# Minibinder design against an Epsilonproteobacteria thioredoxin-like fold protein

The target was a thioredoxin-like fold domain-containing protein from Epsilonproteobacteria.

Target sequence: MYDACHPLKEGEILNGSHPEWPLFVLYIYGSKLECLKISKRIMCTLKHLPLRIKVFYNHDTLKAIDEGCGKDPCIKMNGKILFEGLIQAEEIKEIFEKLLKEKNE

Starting minibinder: NPSGPLEAEIQNVVDRAANGEISPDEGAAETKALGKRLIPVVKGSSEADRQEALAFLTAAMMQLKKDGSPASSKVLEELKKVFRALQ

The predicted pose of the binder on its target:
């Protein structure tokens, strides 16, 4: 078993040794358990892409509701919901590959 | 689950707010009254029952936020008070 994936910690930057790669700052709303699950999936999925990820967590249910979240977990970037729910790695990859194409244009 | 009947009554208020069947003031008053009855029932129940009630309140509050009508907004503010009391 070679599972090297971990949930991202606040203060950690995925692929931070590559300052030339675009940085995506994610605000992850939800319960502690669901936030850890989606964070690990994000890390596992995106660690091989030419991008950097920084995360902030908020486990306050009322704040998530005020931010417009309708599922646990809920991921916001640039003030907008990027996605919500425990979506599959393939969908996460597609979202970020699209974001990378937009950044390179 | 000991809070289920009250949760059903709260869901009825939530649905009527979304359908325009209740005024903001009526929605707030009914929700406040139901919340006052819900809190001691949940506090007198198991931790598992409390977590189920909190999950219900979360779903109801998300529905109200998405609807956004004046009645839904008033009901939402009352449910936040209930949630704070139980979390």
């Amino acid at each position: 078993m070679y599972d090297a994936c971990h949930p991202l910690k606040e203060g950690e930057i995925l692929n931070g040794s590559h300052p030339e790669w675009p940085l995506f700052v994610l605000y992850i709303y939800g319960s502690k358990l669901e936030c850890l699950k989606i964070s690990k999936r994000i890390m596992c999925t995106l660690k091989h892409l030419p991008l950097r990820i920084k995360v902030f967590y908020n486990h306050d249910t009322l704040k998530a509701i005020d931010e417009g979240c309708g599922k646990d977990p809920c991921i916001k970037m640039n003030g907008k919901i990027l996605f919500e729910g425990l979506i599959q790695a393939e969908e996460i990859k597609e979202i970020f590959e699209k974001l990378l194409k937009e950044k390179n244009e | 689950n000991p809070s289920g009947p009250l949760e059903a009554e709260i869901q009825n208020v939530v649905d009527r707010a979304a359908n325009g069947e209740i005024s903001p003031d009526e929605g707030a008053a009914e929700t406040k009254a139901l919340g006052k009855r819900l809190i001691p029932v949940v506090k007198g129940s198991s931790e598992a029952d409390r977590q189920e009630a909190l999950a219900f309140l979360t779903a109801a509050m998300m529905q109200l936020k998405k609807d956004g009508s004046p009645a839904s907004s008033k009901v939402l503010e009352e449910l936040k008070k209930v949630f704070r009391a139980l979390q």

All structures and binding outcomes here were computed, and nothing was measured.

Step 1. Status of T58V with K80M: predicted affinity fell far below the reference, the starting design. Binder Thr58 in helix 3 had touched target Thr61, while binder Lys80 in helix 4 had packed on target Leu62 and formed a salt bridge with Asp66. The variant had no reliable pose. It lacked both a hydroxyl and a charge, and either loss could have mattered.

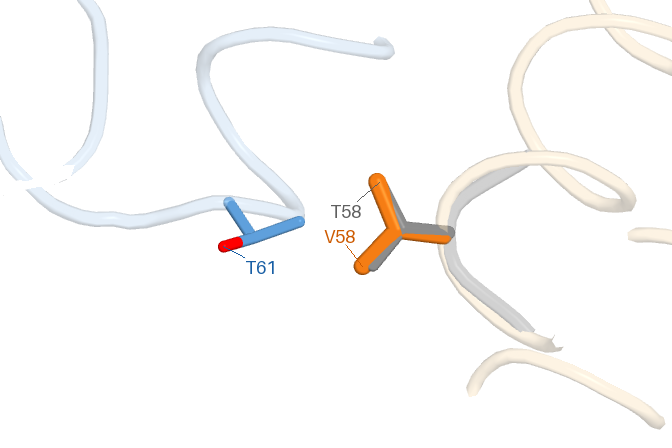
T58V near target Thr61, with the old side chain gray, the new one orange and target residues blue. Dashes in these pictures mark polar contacts in a single prediction; the description keeps to bonds found in a majority of the models.

Step 2. When K65E and K80R went into the binder, predicted affinity fell. Binder Glu65 kept the old lysine's contact with target Ile65 but lost Asp66, which may have repelled it. Binder Arg80 still met target Leu62 but made no salt bridge. The pose shifted, bringing binder Gln51 and Glu52 onto target Leu33 while loosening the packing of binder Met61 and Phe83.

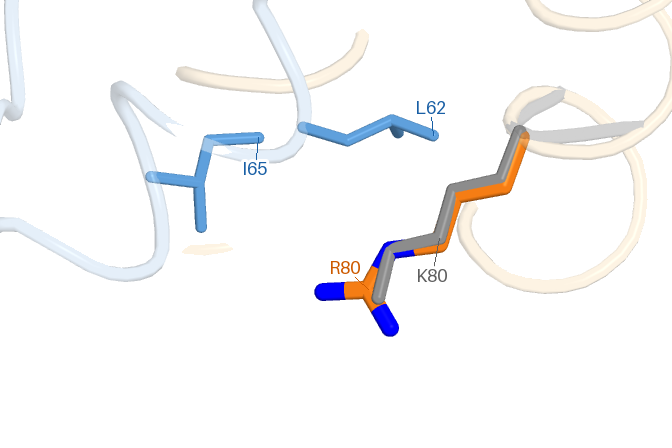
K80R beside target Leu62 and Ile65.

Step 3. With K80R and F83N, the binder likely ranked far below the reference. Binder Phe83 in helix 4 had covered target Thr61 and Leu62, and the variant could not be placed with confidence. Small, polar asparagine probably suited that patch poorly, although the change at 80 could also have contributed.

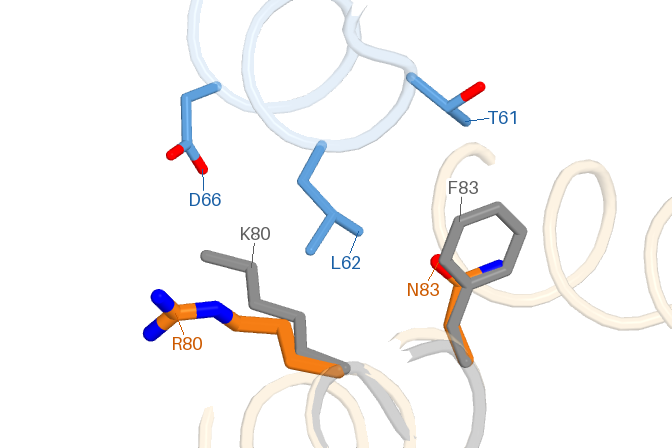
K80R and F83N near target Thr61, Leu62 and Asp66.

Step 4. Status of K65L: predicted affinity improved, and this design became the reference. Binder Lys65 in helix 3 had lain against target Ile65 and Asp66, whereas leucine packed on the target's loop at Gly68 and Cys69. Binder Met62 also reached target Lys71, and binder Lys66 reached Gly70, though close to the like charge of Lys71. A compact nonpolar side chain seemed to settle better against this loop.

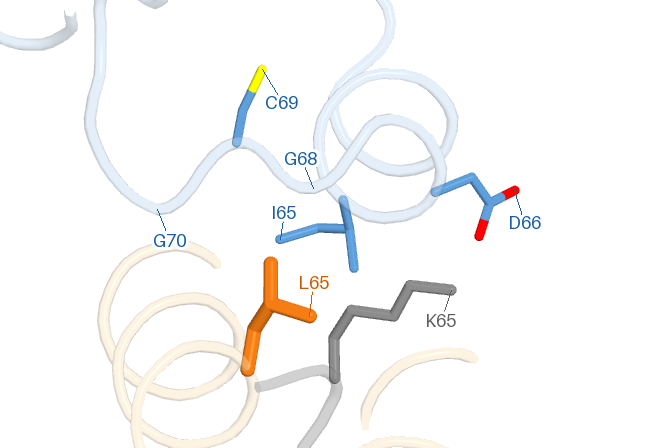
K65L among target Ile65, Asp66, Gly68, Cys69 and Gly70.

Step 5. Putting M62F into the binder sharply lowered predicted affinity. Binder Met62 in helix 3 had spanned target Ile65, Gly70 and Lys71, where a helix gives way to a loop. Phenylalanine left no dependable pose. Both residues are hydrophobic, so the rigid ring probably failed to fit where flexible methionine could.

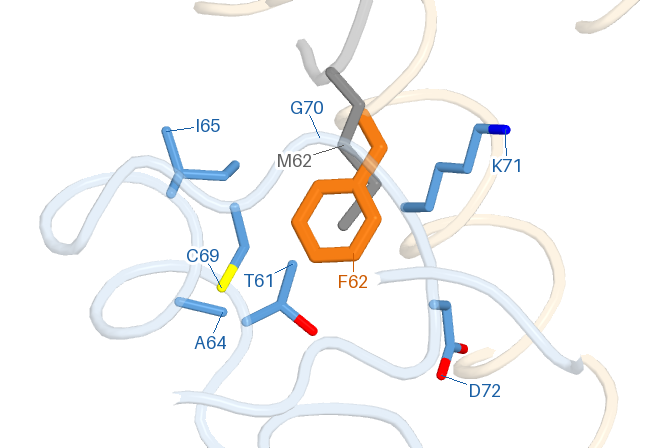
M62F facing target Ile65, Gly70, Lys71 and their neighbors.

Step 6. With L76T and R84W, the binder likely ranked well below the reference. In binder helix 4, Leu76 had packed on target Ile65 and Arg84 on target Leu62. No convincing complex emerged. Lost hydrophobic cover at 76 or added bulk at 84 could each have been responsible.

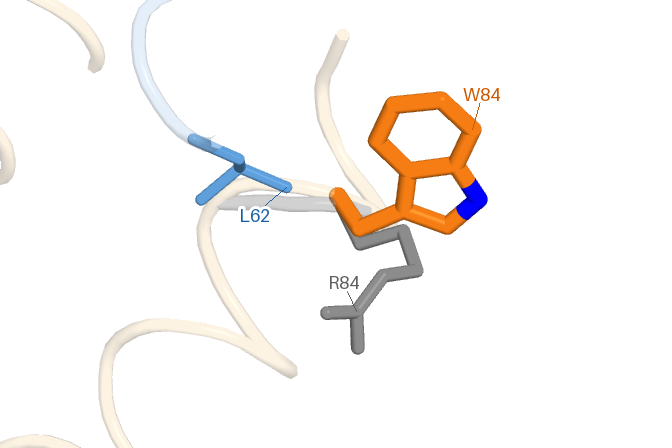
R84W beside target Leu62.

Step 7. Status of A55V with P70S: predicted affinity stayed about level. Neither binder position 55 in helix 3 nor position 70 in helix 4 touched the target steadily, before or after, which probably explained the indifference. The changes were not kept.

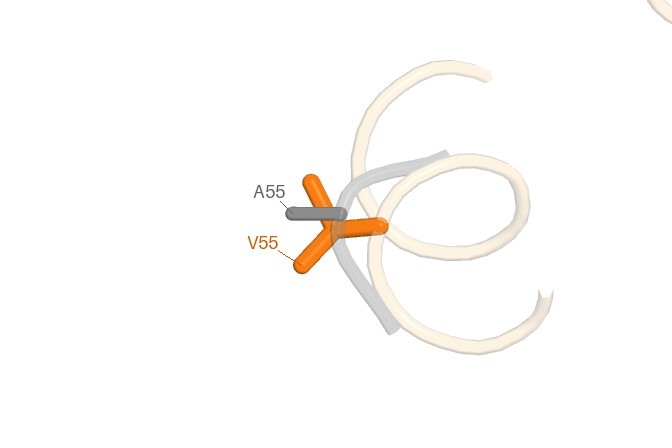
A55V, with no target residue close enough to draw.

Step 8. When K66F and R84E were introduced, predicted affinity dropped steeply. Binder Lys66 had sat on target Gly70 near Lys71, and binder Arg84 on target Leu62. Removing the like-charge pairing might have looked helpful, but the pose became uncertain. The new ring may have crowded the loop, or glutamate may have been unwelcome near a target helix flanked by aspartates.

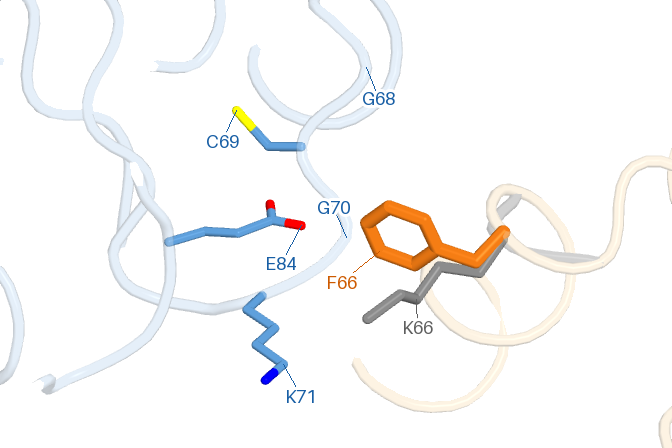
K66F near target Gly68, Cys69, Gly70 and Lys71.

Step 9. With T58H and M62S, the binder likely ranked far behind the reference and had no trustworthy pose. Histidine added bulk where binder Thr58 had met target Thr61. Serine was probably too short to replace binder Met62 across target Ile65, Gly70 and Lys71. The two effects could not be separated.

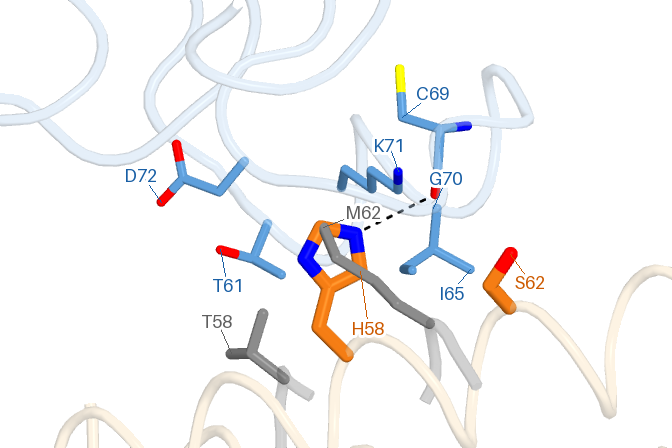
T58H and M62S near target Thr61, Ile65, Gly70 and Lys71.

Step 10. Status of M62E with R84P: predicted affinity diminished greatly, with no well-defined complex. Glutamate put a charge where binder Met62 had packed on target Ile65 and the adjoining loop. Proline removed the arginine that had rested on target Leu62 and may also have distorted binder helix 4.

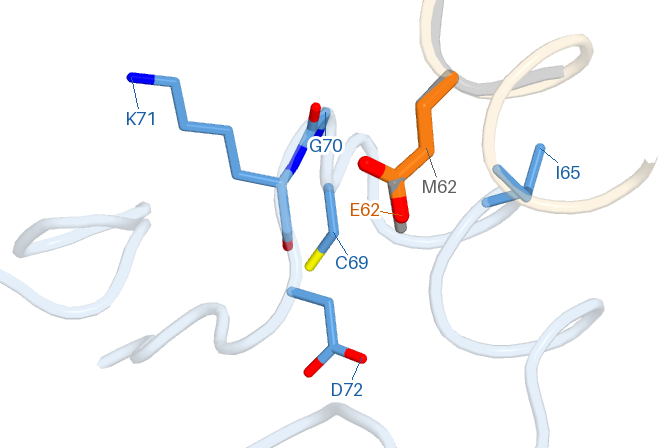
M62E near target Ile65, Gly70, Lys71 and Asp72.

Step 11. When L65M and K66A went in, predicted affinity declined. Binder Met65 touched target Ile65 and Gly68, where leucine had touched Gly68 and Cys69. Binder Ala66 escaped the like charge of target Lys71 but only grazed Gly70. Thinner packing on the loop may have outweighed that relief and a new contact between binder Met62 and target Asp72.

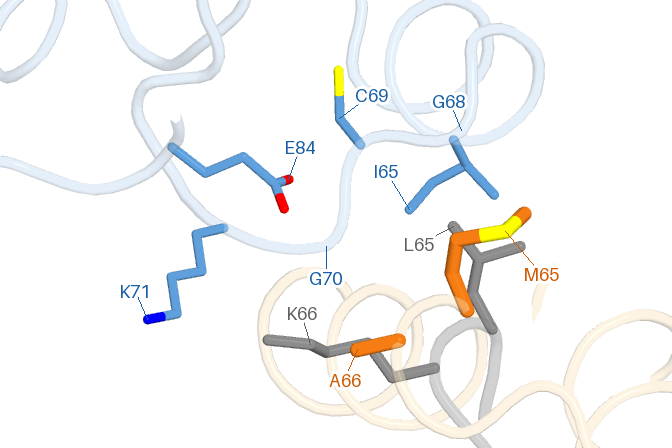
L65M and K66A along target Ile65 and the Gly68 to Lys71 loop.

Step 12. With F83I, the binder likely ranked below the reference. The smaller isoleucine kept target Thr61 but lost Leu62, and the pose shifted. Binder Gln51, Thr58 and Met61 gained contacts with target Lys32, Asp72 and Thr61, respectively. Binder Leu65 lost target Gly68, binder Leu76 lost target Ile65, and the Lys80 salt bridge broke, apparently a poor exchange overall.

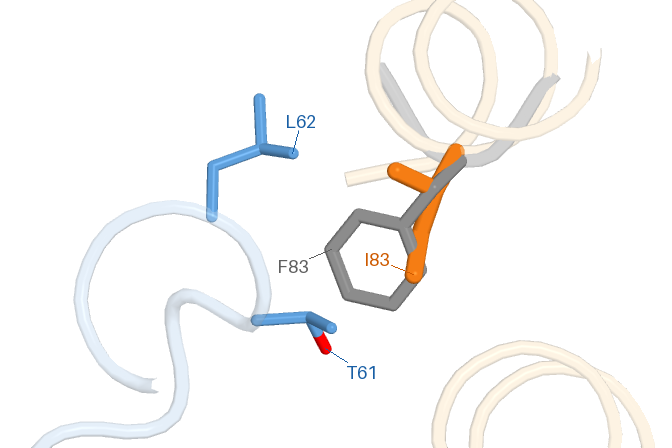
F83I beside target Thr61 and Leu62.

Step 13. Status of A55V alone: predicted affinity was essentially retained. As in step 7, neither alanine nor valine at binder position 55 made lasting contact with the target. The reference still carried only K65L.

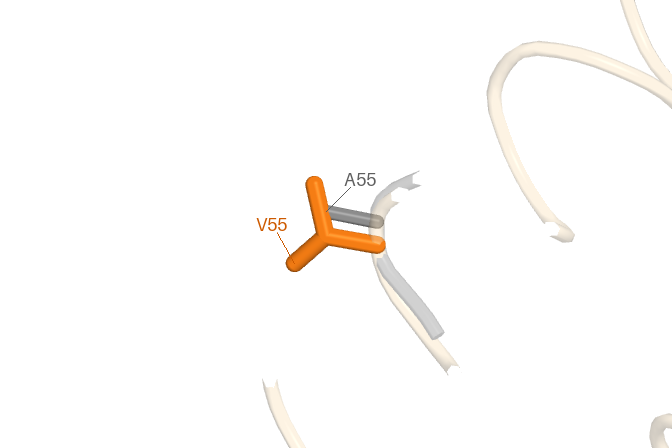
A55V, with no target residue within drawing range.

Step 14. When A55V and F83I went in together, predicted affinity rose greatly, and this design became the reference. Binder Val55 now packed on target Leu33 and Glu34, and binder Ile83 on target Leu62 without Thr61. Binder Gln51 gained target Lys32 and Leu33, and binder Glu52 also reached Leu33. Binder Leu65 left target Gly68, while binder Lys66 left Gly70 and the like charge of Lys71. Neither change had helped alone. The smaller residue at 83 plausibly let the binder reseat, with valine supplying a hydrophobic foothold on Leu33 to support that arrangement.

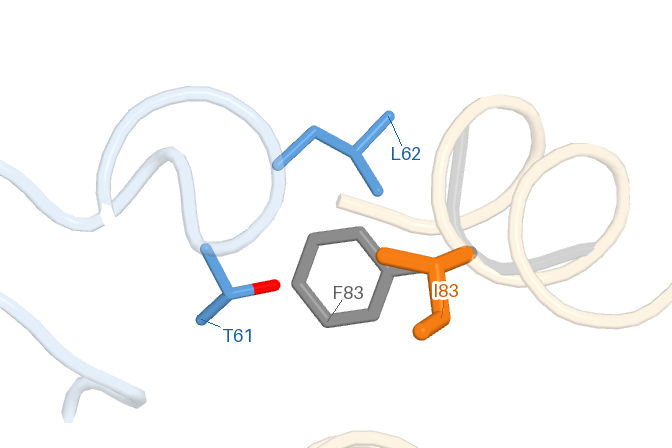
F83I next to target Thr61 and Leu62.

Step 15. With Q51I and Q87R, the binder likely ranked far below the reference and lacked a credible pose. Binder Gln51 in helix 3 had packed on target Lys32 and Leu33. The binder's terminal Gln87 had hydrogen-bonded to target Asp60 and Thr61, including the Thr61 backbone. Arginine might complement Asp60 in charge, but its longer side chain may not have reproduced those bonds. The branched isoleucine could equally have been at fault.

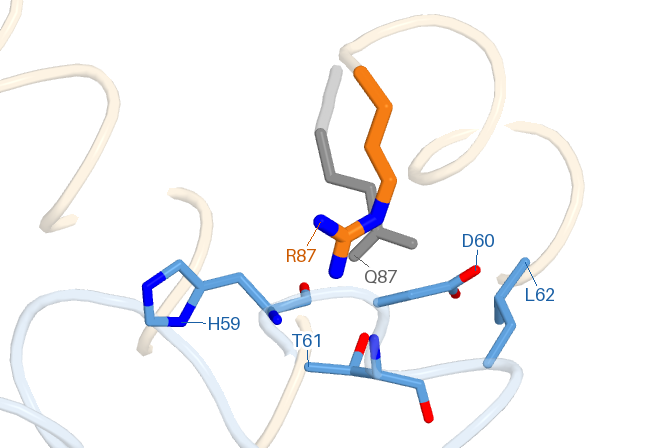
Q87R near target His59, Asp60, Thr61 and Leu62.

Step 16. Status of Q51E with V55E: predicted affinity was much diminished, and the binder's placement was unresolved. Binder Gln51 and Val55 had together covered target Lys32, Leu33 and Glu34. Glutamate at 55 would have put a charge against the leucine and near another acid, which probably outweighed any attraction between binder Glu51 and target Lys32.

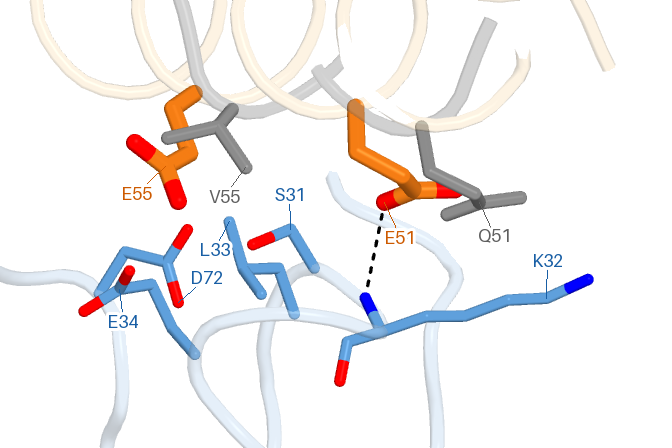
Q51E and V55E near target Lys32, Leu33, Glu34 and Asp72.

Step 17. Putting M62E alone into the binder cut predicted affinity severely and left no reliable pose. Unlike step 10, this isolated the loss of binder Met62 from target Ile65, Gly70 and Lys71. The nearby lysine evidently did not compensate for placing a carboxylate against nonpolar surface.

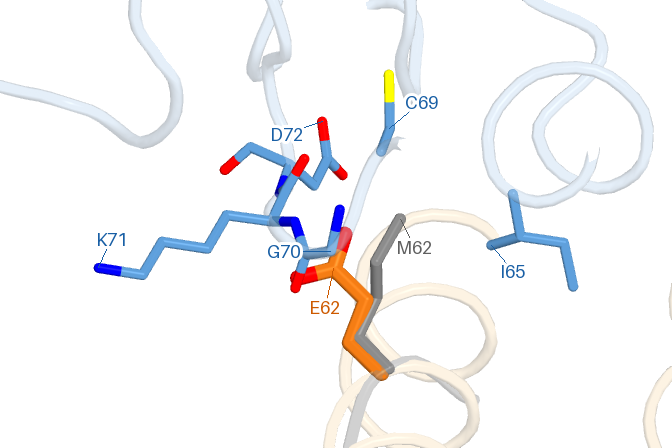
M62E facing target Ile65, Gly70, Lys71 and Asp72.

Step 18. With V55Y and M61L, the binder likely ranked far beneath the reference. Binder Tyr55 still touched target Leu33 and Glu34. Binder Leu61 in helix 3 kept only target Ile65, whereas methionine had also reached Thr61 and Leu62. That lost central packing was the visible cost, though tyrosine's bulk may have added to it.

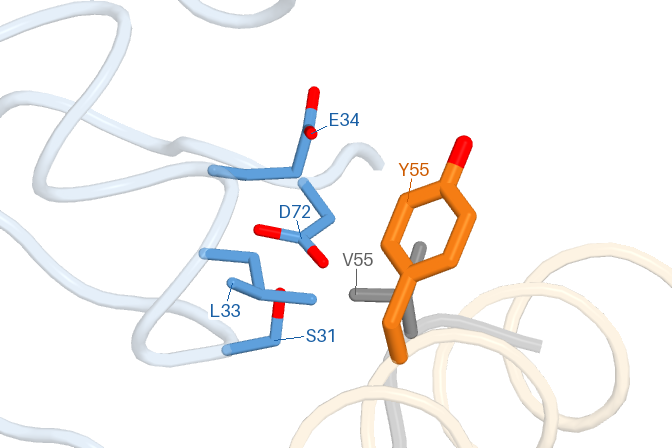
V55Y near target Ser31, Leu33, Glu34 and Asp72.

Step 19. Status of L38F with M62K: predicted affinity dropped far below the reference, with no dependable complex. Binder Leu38 in helix 2 had made no steady target contact. Lysine replaced binder Met62 against target Ile65, Gly70 and Lys71, where it risked charge repulsion. That was the likelier cause, although Phe38 could have disturbed the binder's own fold.

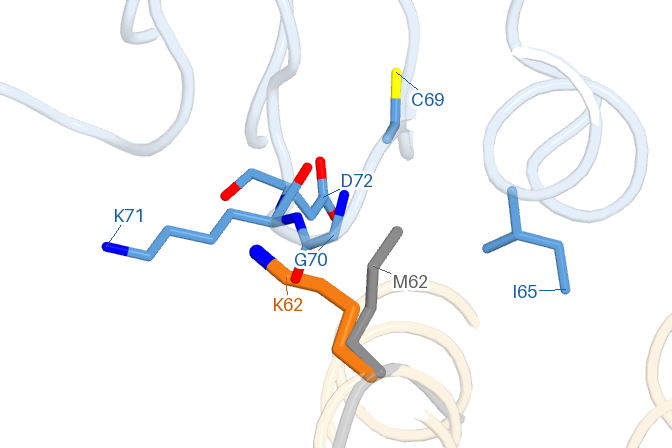
M62K near target Ile65, Gly70, Lys71 and Asp72.

The best design came from step 14 and carried A55V, K65L and F83I. It was predicted to bind far better than the start, with a confidently modelled interface.

Final minibinder: NPSGPLEAEIQNVVDRAANGEISPDEGAAETKALGKRLIPVVKGSSEADRQEALVFLTAAMMQLLKDGSPASSKVLEELKKVIRALQ

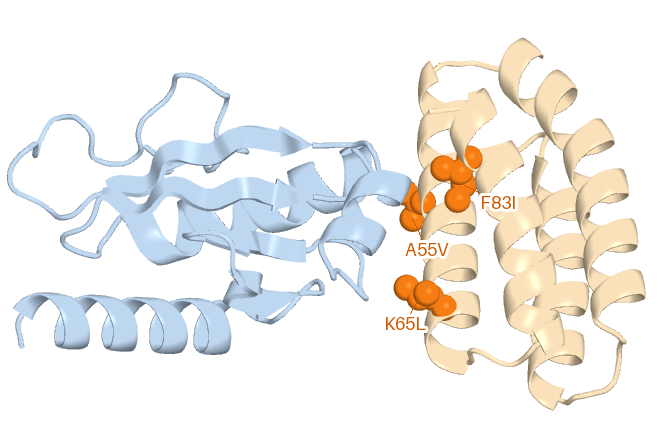
The final complex, with the target pale blue, the binder pale orange and side chains that differ from the start as orange spheres.

The predictions favored nonpolar packing on the target's Thr61, Leu62 and Ile65. Binder Met61 spanned all three, Leu65 met Ile65, and Ile83 joined Lys80 and Arg84 around Leu62. Position 62 appeared to need a flexible, uncharged side chain reaching from target Ile65 to Gly70 and Lys71: every design that replaced its methionine fared far worse. Leucine was preferred to lysine at binder position 65.

At the target's Lys32 to Glu34 patch, the predictions favored a compact hydrophobic Val55, supported by Gln51 and Glu52, but valine paid off only alongside Ile83. The best design also kept binder Thr58 against target Thr61 and Asp72, and Gln87 hydrogen-bonded to Asp60 and Thr61. It did without the original salt bridge to target Asp66.

The clearest things to avoid were an aromatic ring or an acid at binder position 62, and Ile83 without Val55. Designs with charge or bulk at 55, a shorter residue at 61, a polar residue at 83, or replacements for Gln51, Thr58, Lys80, Arg84 or Gln87 were also disfavored, though those changes were only tested in pairs.